Engineer: The target is a glutaredoxin domain-containing protein from Ascomycota, and its site mixes tyrosine and proline rings with charged side chains. A binder has to cover those rings without stranding the polar groups beside them. We start from an 88-residue minibinder.

Target: MSSAKAKAQNIIDQNGVAVFSKSYCPYCKATKELLSKSGAKFYALELDQIDDGADIQNALAEMTSQRSVPNIFINKQHIGGNSDLQALKKDDLKSKLTAASAL

Starting binder: MLSPREERRLRRLLLRELRQGRQPDARQIVREFAPHLSPEDQRELIRFLEMMFESFDFGGNERMIRDFADDVIDMIEEFMREARRRRQ

In silico complex, binder last:
Amino acid sequence: MSSAKAKAQNIIDQNGVAVFSKSYCPYCKATKELLSKSGAKFYALELDQIDDGADIQNALAEMTSQRSVPNIFINKQHIGGNSDLQALKKDDLKSKLTAASAL
Amino acid sequence: MLSPREERRLRRLLLRELRQGRQPDARQIVREFAPHLSPEDQRELIRFLEMMFESFDFGGNERMIRDFADDVIDMIEEFMREARRRRQ
């Protein structure tokens, strides 16, 4: 397992909600806004601000078939991107966040 | 959706501006690459692009510039896909 893949997996495993993000991305901002409005605890890693961000993004693409950001995990489950998160019904999102101990 | 030719042309435009430390012209990009969006969607896409360009650190290296250009293209394509779905 590459060090980037191990780092991505550790972040997914250790956080109820993990958002792999880029600081300049409007859809990443929209994801953070929805999670904040939901009262969620979440960890966001800004891939554009760390030296191994590109390697982590490549590892995520291998693990999930999704290269794009935001790349969202709740309770270790791959949710997808912003459109996938926004498509969840309020009760479904609340249930997932509760299961992740993120409320 | 952008054709492969359109994507290559947009990428070249972005890289040319970014390598010279200049902010790409969001209005020009939308006019050339997303002219079929409604006027309201075009204005919103311009705002998204301006948000990205204003947030980007132009002191970045070549890899960061290429990654940013790819991210801009990806955002435009996702925006166009979502706009198309709303018309149904």
């Amino acid at each position: 397992m590459s060090s980037a893949k191990a780092k991505a997996q550790n972040i997914i495993d250790q956080n109820g909600v993990a958002v792999f993000s880029k600081s300049y991305c409007p859809y990443c901002k929209a994801t953070k806004e929805l999670l904040s409005k939901s009262g969620a605890k979440f960890y966001a890693l800004e891939l554009d601000q760390i030296d191994d961000g590109a390697d982590i993004q490549n590892a995520l693409a291998e693990m999930t078939s999704q290269r794009s950001v935001p790349n969202i995990f709740i309770n270790k489950q791959h949710i997808g991107g912003n459109s996938d998160l926004q498509a969840l019904k309020k009760d479904d999102l609340k249930s997932k966040l509760t299961a992740a101990s993120a409320l | 959706m952008l054709s492969p030719r359109e994507e290559r042309r947009l990428r070249r435009l972005l890289l040319r501006e970014l390598r010279q430390g200049r902010q790409p012209d969001a209005r020009q990009i939308v006019r050339e690459f997303a002219p079929h969006l409604s006027p309201e969607d075009q204005r919103e896409l311009i705002r998204f692009l301006e948000m990205m360009f204003e947030s980007f650190d132009f002191g970045g290296n070549e890899r960061m510039i290429r990654d940013f250009a790819d991210d801009v293209i990806d955002m435009i394509e996702e925006f166009m896909r979502e706009a198309r779905r709303r018309r149904q």

Analyst: Every structure and binding outcome here is a computational estimate, and none has been measured. Each variant carries swaps in the binder and is compared with the parent, the best design so far.

Engineer: What happens with phenylalanine 56 to tyrosine, arginine 63 to lysine and glutamate 78 to lysine?

Analyst: Phe56 rests on target Tyr24, Arg63 grazes target Ala54, and Glu78 lies against target Tyr27. The predicted effect is strongly negative. All three replacements keep those contacts, while binder Ser55 replaces Met51 as the partner of target Lys29. That hardly explains the drop.

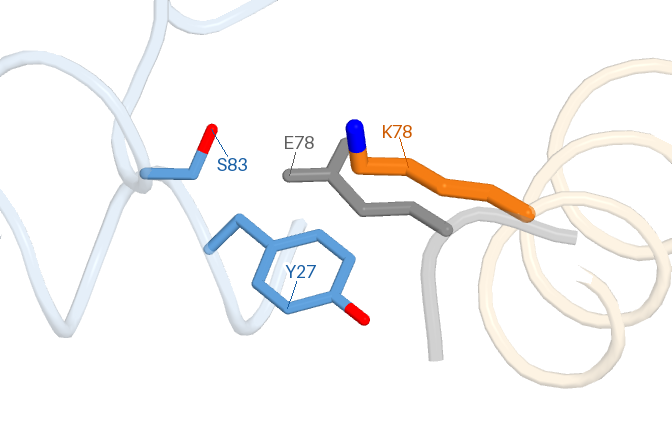
Glutamate 78 to lysine near target Tyr27 and Ser83, with the old side chain gray, the new one orange and target residues blue. Dashes in these pictures mark polar contacts in a single prediction; the description keeps to bonds found in a majority of the models.

Engineer: And serine 55 to valine, glutamate 78 to tryptophan and glutamate 82 to tryptophan?

Analyst: Ser55 sits against target Tyr24, Glu78 meets target Tyr27, and Glu82 skims target Tyr27 and Ser83. This variant is predicted to destabilize the complex. The binder shifts, both tryptophans reach target Asp84, and Val55 and binder Asp71 lose close packing on target Tyr24. The added bulk may pull it off its seat.

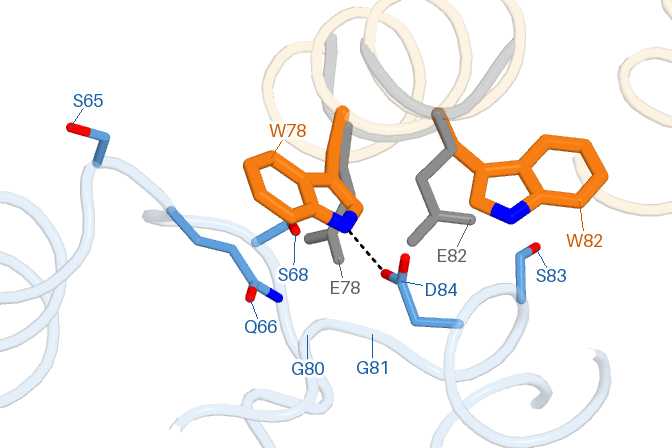
Glutamate 78 to tryptophan and glutamate 82 to tryptophan, overlaid near target Gln66, Ser83 and Asp84.

Engineer: What about methionine 64 to isoleucine, phenylalanine 68 to tyrosine and glutamate 82 to leucine?

Analyst: Met64 brushes target Asp48, Phe68 packs against target Tyr24, and Glu82 is at the rim. Together the swaps are predicted to diminish binding sharply. Ile64 has no steady partner, Leu82 meets target Ser83, and Tyr68 stays on target Tyr24. Its hydroxyl may be costly to bury, though the contacts single out no cause.

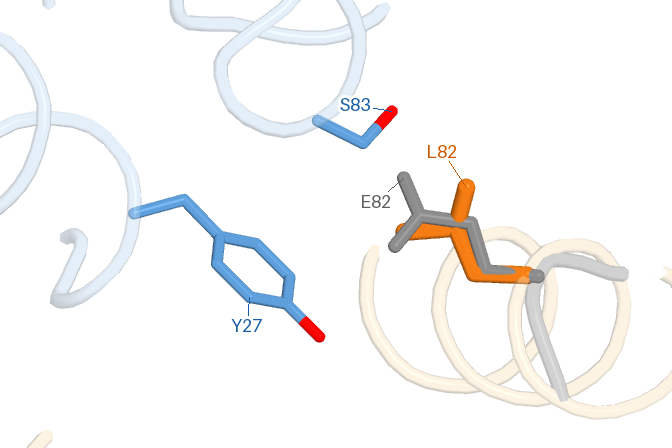
Glutamate 82 to leucine, overlaid beside target Tyr27 and Ser83.

Engineer: Suppose phenylalanine 68 to tyrosine comes with methionine 51 to tryptophan and glutamate 82 to threonine.

Analyst: Met51 covers target Pro26 and Lys29, with Phe68 on target Tyr24 and Glu82 near target Tyr27. A large negative effect is predicted. Trp51 spreads onto target Tyr24 and Cys25, Tyr68 keeps its contact, and Thr82 falls short of the target. Wider coverage evidently need not mean a better fit.

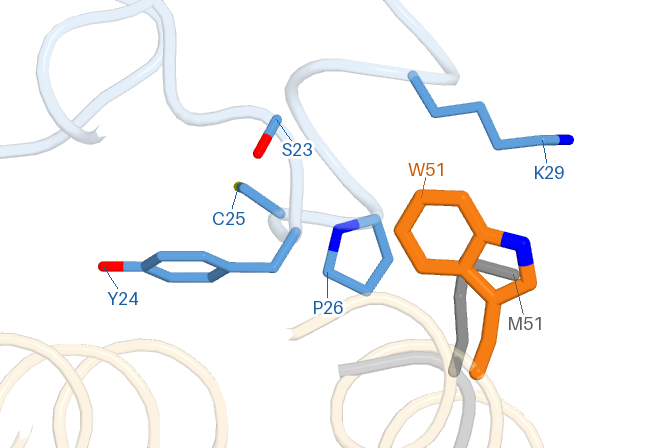
Methionine 51 to tryptophan beside target Tyr24, Cys25, Pro26 and Lys29.

Engineer: How do methionine 51 to aspartate and glutamate 82 to lysine fare?

Analyst: Met51 lies across target Pro26 and Lys29, and Glu82 just reaches target Tyr27 and Ser83. The pair is predicted to destabilize the complex severely. Asp51 forms a salt bridge with target Lys29 but leaves the proline, while Lys82 only grazes the tyrosine. An exposed ion pair may be poor compensation for lost packing.

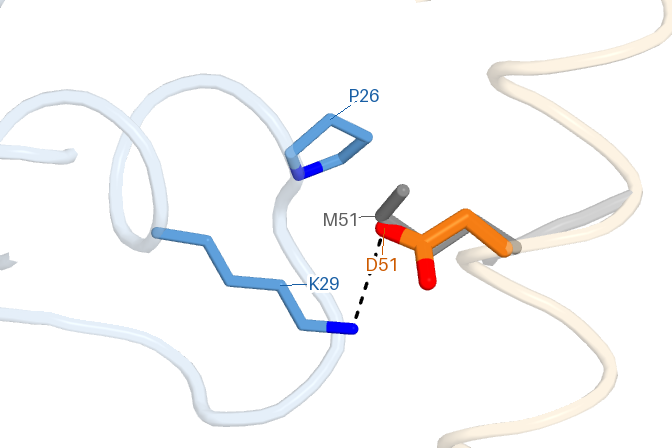
Methionine 51 to aspartate near target Pro26 and Lys29.

Engineer: And methionine 75 to alanine with glutamate 82 to tryptophan?

Analyst: Met75 packs against target Tyr27, which Glu82 touches lightly. The predicted effect is negative. Neither replacement holds a contact, the binder moves, and its Glu78 also leaves that tyrosine. Alanine is probably too short to support the ring.

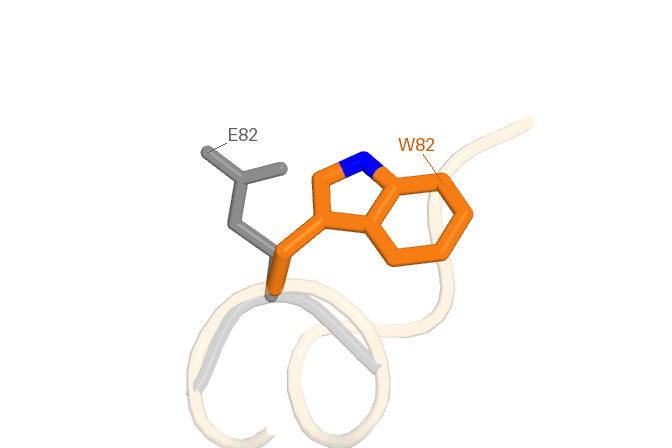
Glutamate 82 to tryptophan in overlay, with no target residue close enough to be drawn.

Engineer: What about serine 55 to glycine and aspartate 67 to serine?

Analyst: Ser55 leans on target Tyr24, and Asp67 skims target Lys22, Tyr24 and Ala54. These swaps are predicted to boost binding, so this becomes the parent. Gly55 eases off the tyrosine, and Ser67 hydrogen-bonds to target Lys22 and, through a backbone bond, target Arg67. Salt bridges appear from binder Arg63 to target Asp55 and binder Asp70 to target Arg67. Smaller residues may let the fourth helix settle closer, though neither swap is isolated.

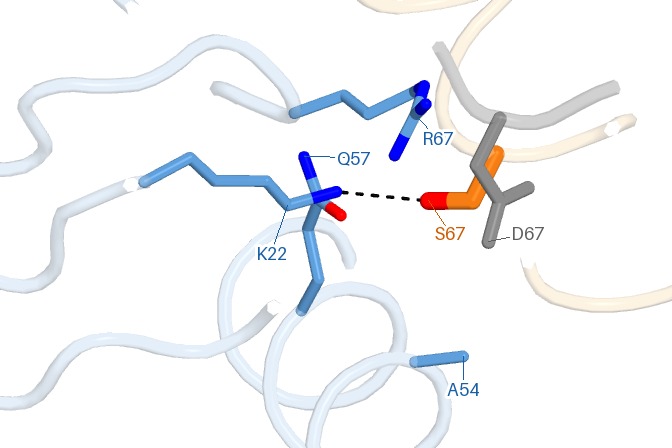
Aspartate 67 to serine among target Lys22, Ala54, Gln57 and Arg67.

Engineer: What follows from methionine 52 to phenylalanine, aspartate 71 to methionine and aspartate 74 to serine?

Analyst: Met52 covers target Tyr24 and Pro26. Asp71 bridges target Lys22 and Arg67 and hydrogen-bonds to target Tyr24 and Gln57, while Asp74 pairs with that same arginine. The variant is predicted to diminish binding drastically. No reliable binding position emerges, plausibly because two carboxylates facing a positive patch disappear.

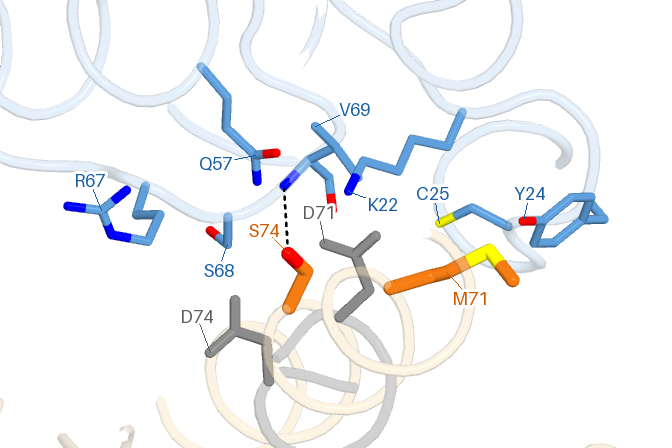
Aspartate 71 to methionine and aspartate 74 to serine near target Lys22, Tyr24, Gln57 and Arg67.

Engineer: And phenylalanine 48 to tyrosine, aspartate 70 to glutamate and glutamate 78 to arginine?

Analyst: Phe48 covers target Pro26 and Tyr27, Asp70 pairs with target Arg67, and Glu78 meets target Tyr27 and hydrogen-bonds to target Ser83. Here the predicted effect is negative. Tyr48 keeps its packing and Arg78 bonds to the backbone of target Val69, but binder positions 70, 71 and 74 all lose their salt bridges to target Arg67. That collective loss is a likely cause.

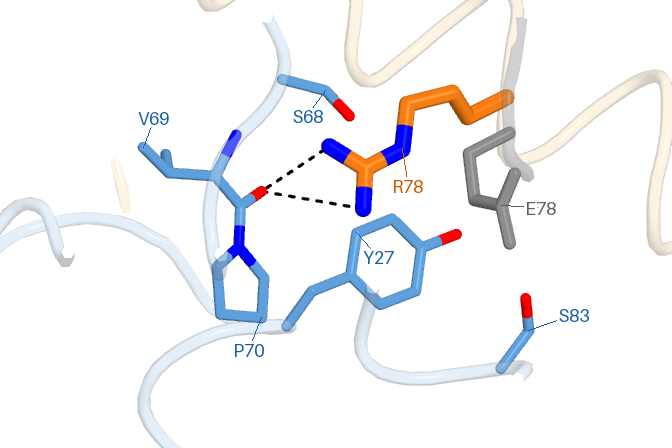
Glutamate 78 to arginine near target Tyr27, Val69 and Ser83.

Engineer: How about phenylalanine 48 to methionine and methionine 51 to glutamate?

Analyst: Both old residues rest on target Pro26, and Phe48 also on target Tyr27. The predicted effect is roughly neutral, and the parent stays. Both replacements preserve those contacts, and binder Glu82 gains one with target Ser83. Glutamate's extra methylene may let it cover the proline where aspartate does not.

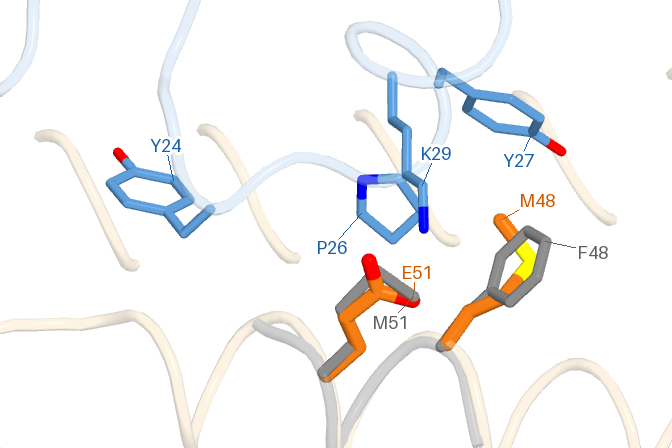
Phenylalanine 48 to methionine and methionine 51 to glutamate around target Pro26, Tyr27 and Lys29.

Engineer: What of phenylalanine 58 to leucine, methionine 75 to valine and isoleucine 76 to valine?

Analyst: Only Met75 has a steady target contact, with Tyr27. The set is predicted to stabilize the complex and becomes the new parent. Val75 keeps the contact, while the backbone of binder Phe79 and binder Glu82 gain hydrogen bonds to that tyrosine. Compact valine may let the ring approach the helix, although Leu58 and Val76 could contribute from outside the interface.

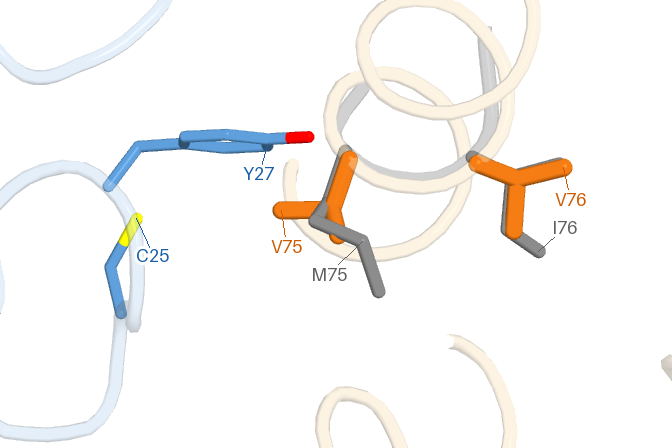
Methionine 75 to valine and isoleucine 76 to valine near target Cys25 and Tyr27.

Engineer: And methionine 51 to tryptophan, valine 75 to threonine and glutamate 82 to lysine?

Analyst: Met51 sits on target Pro26, while Val75 and Glu82 hold target Tyr27. The prediction is a strongly negative effect. The binder shifts, Trp51 spreads across the proline's neighbours, Thr75 loses contact and Lys82 loses the hydrogen bond. Binder Arg63 and Ser67 also give up their former partners. Bulk at one ring and a weaker hold on another may both matter.

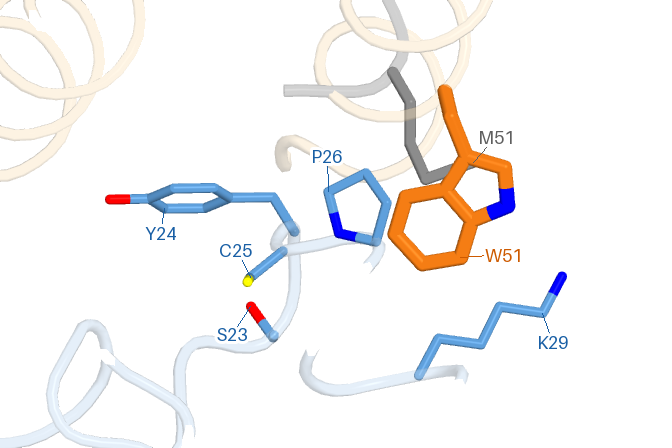
Methionine 51 to tryptophan against target Tyr24, Cys25, Pro26 and Lys29.

Engineer: What do phenylalanine 48 to leucine and glutamate 78 to lysine do?

Analyst: Phe48 spans target Pro26 and Tyr27, and Glu78 touches target Tyr27 and Ser83. The swaps are predicted to diminish binding. Leu48 reaches only the proline, Lys78 bonds to target Ser68, and binder Asp74 loses its bridge to target Arg67. As with arginine, positive charge at 78 may disturb that pairing.

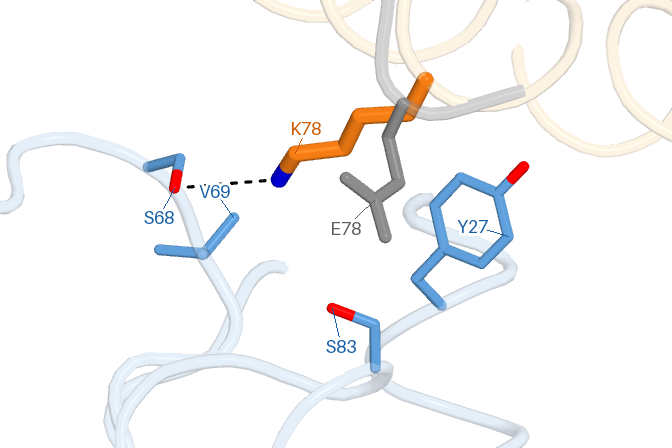
Glutamate 78 to lysine near target Tyr27, Ser68 and Ser83.

Engineer: How about phenylalanine 56 to lysine, arginine 63 to glutamine and serine 67 to proline?

Analyst: Phe56 covers target Tyr24, Arg63 pairs with target Asp55, and Ser67 hydrogen-bonds to target Lys22 and Gln57. The variant is predicted to destabilize the complex greatly. The binder cannot be placed with confidence. Each swap removes the chemistry behind a contact, and proline may also kink the helix.

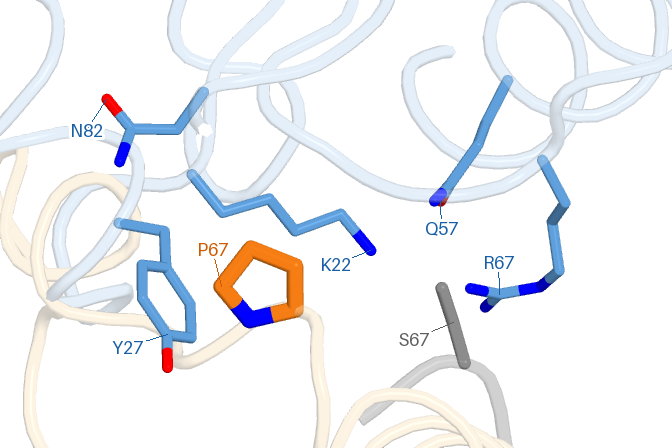
Serine 67 to proline, overlaid on the parent near target Lys22, Gln57 and Arg67.

Engineer: And phenylalanine 48 to histidine, phenylalanine 56 to tryptophan and aspartate 71 to serine?

Analyst: Between them the phenylalanines cover target Tyr24, Pro26 and Tyr27, while Asp71 links target Lys22, Tyr24, Gln57 and Arg67. The predicted effect is large and negative. Again the binder's position is unresolved. Losing that central carboxylate is a plausible cause, though both ring changes could add to it.

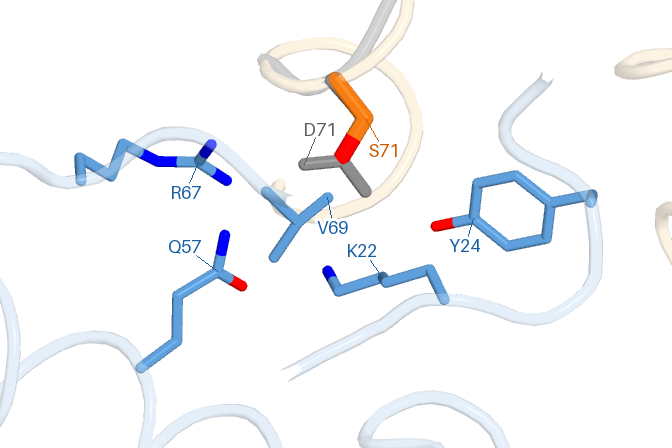
Aspartate 71 to serine, overlaid on the parent near target Lys22, Tyr24, Gln57 and Arg67.

Engineer: What about arginine 63 to aspartate with aspartate 71 to glutamate?

Analyst: Arg63 bridges to target Asp55, and Asp71 to target Lys22 and Arg67. This pair is predicted to diminish binding steeply. Asp63 loses contact, perhaps repelled by the target's aspartate. Glu71 keeps the lysine bridge but loses the arginine and both hydrogen bonds, suggesting that length matters there as well as charge.

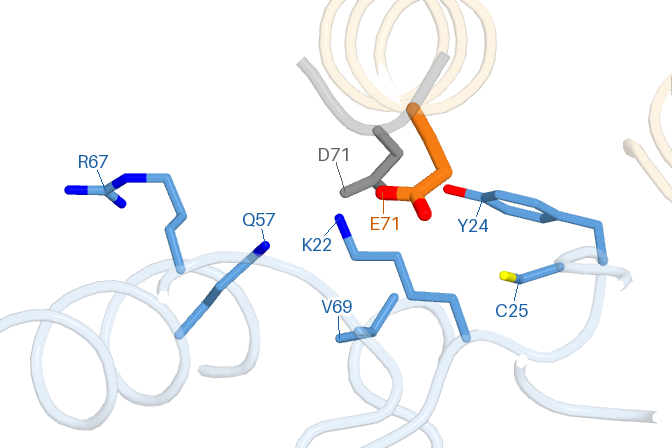
Aspartate 71 to glutamate among target Lys22, Tyr24, Gln57 and Arg67.

Engineer: And glycine 55 to alanine with phenylalanine 68 to leucine?

Analyst: Gly55 skims target Tyr24, and Phe68 packs against it. Substantial destabilization of the complex is predicted. Both replacements contact the tyrosine, and binder Asp74 loses its bridge to target Arg67. The contacts explain little, but a methyl may crowd the ring, and leucine lacks phenylalanine's flat face.

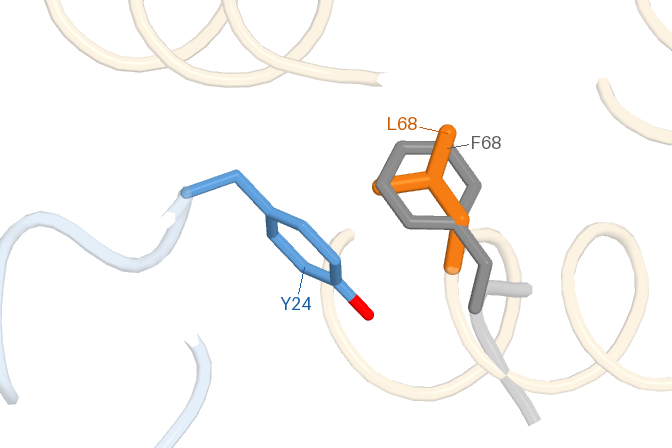
Phenylalanine 68 to leucine beside target Tyr24.

Engineer: How do glutamine 20 to alanine and aspartate 70 to leucine compare?

Analyst: Gln20 has no steady target partner, and Asp70 packs and pairs with target Arg67. Predicted binding is essentially unchanged, so the parent stands. Ala20 stays clear, and Leu70 keeps the packing without the salt bridge. That bridge seems dispensable while binder Asp71 and Asp74 still engage the arginine.

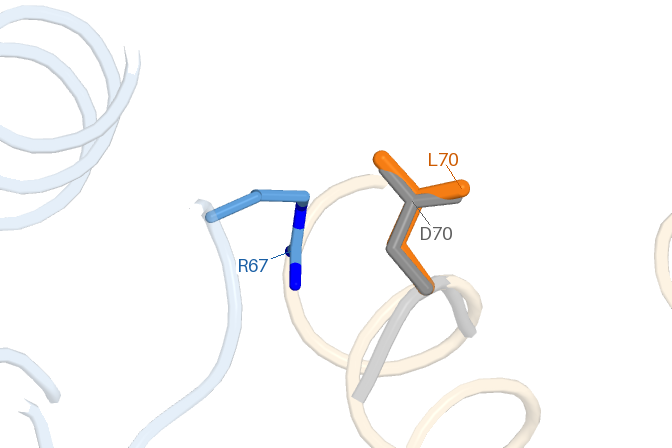
Aspartate 70 to leucine beside target Arg67.

Engineer: What about methionine 51 to phenylalanine, methionine 52 to glutamine and arginine 63 to lysine?

Analyst: Both methionines touch target Pro26, Met52 also covers target Tyr24, and Arg63 pairs with target Asp55. The predicted effect is heavily negative. Phe51 spreads much as tryptophan does, Gln52 leaves the tyrosine, and Lys63 loses the salt bridge. The extra aromatic contact apparently cannot offset those losses.

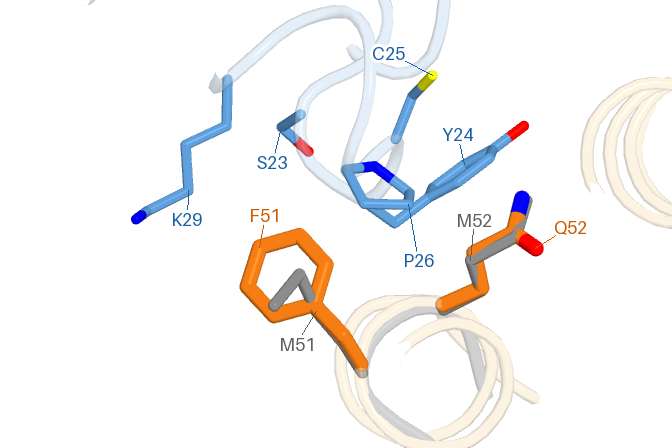
Methionine 51 to phenylalanine and methionine 52 to glutamine near target Tyr24, Cys25, Pro26 and Lys29.

Engineer: Which design comes out best?

Analyst: The current parent, carrying serine 55 to glycine, phenylalanine 58 to leucine, aspartate 67 to serine, methionine 75 to valine and isoleucine 76 to valine. It is predicted to bind far better than the start, with a confidently modelled interface.

Final binder: MLSPREERRLRRLLLRELRQGRQPDARQIVREFAPHLSPEDQRELIRFLEMMFEGFDLGGNERMIRSFADDVIDVVEEFMREARRRRQ

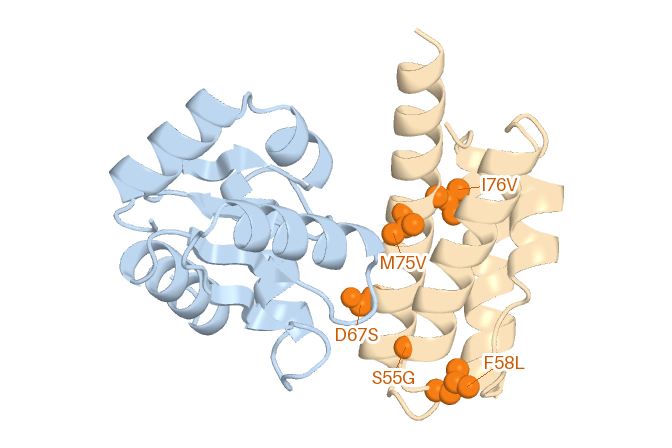
The whole final complex, with the target pale blue, the binder pale orange and side chains that differ from the start as orange spheres.

Engineer: So what does this target want from a binder?

Analyst: The predictions favor close nonpolar cover of its rings, with Met52, Phe56 and Phe68 on target Tyr24 and glycine leaving room at 55. Target Pro26 suits phenylalanine or methionine at 48 and a flexible chain at 51. Target Tyr27 suits Val75, supported by Glu78, Glu82 and the Phe79 backbone.

On the polar side, they favor Asp71 at the centre, Asp74 facing target Arg67, a small Ser67 bonding to target Lys22 and Gln57, and Arg63 reaching target Asp55. Binder position 70 can accept leucine. Because the swaps come in groups, each preference is an inference, but the predictions argue against aromatic bulk at 51, positive charge at 78 or 82, and any replacement that breaks up the network around binder Asp71.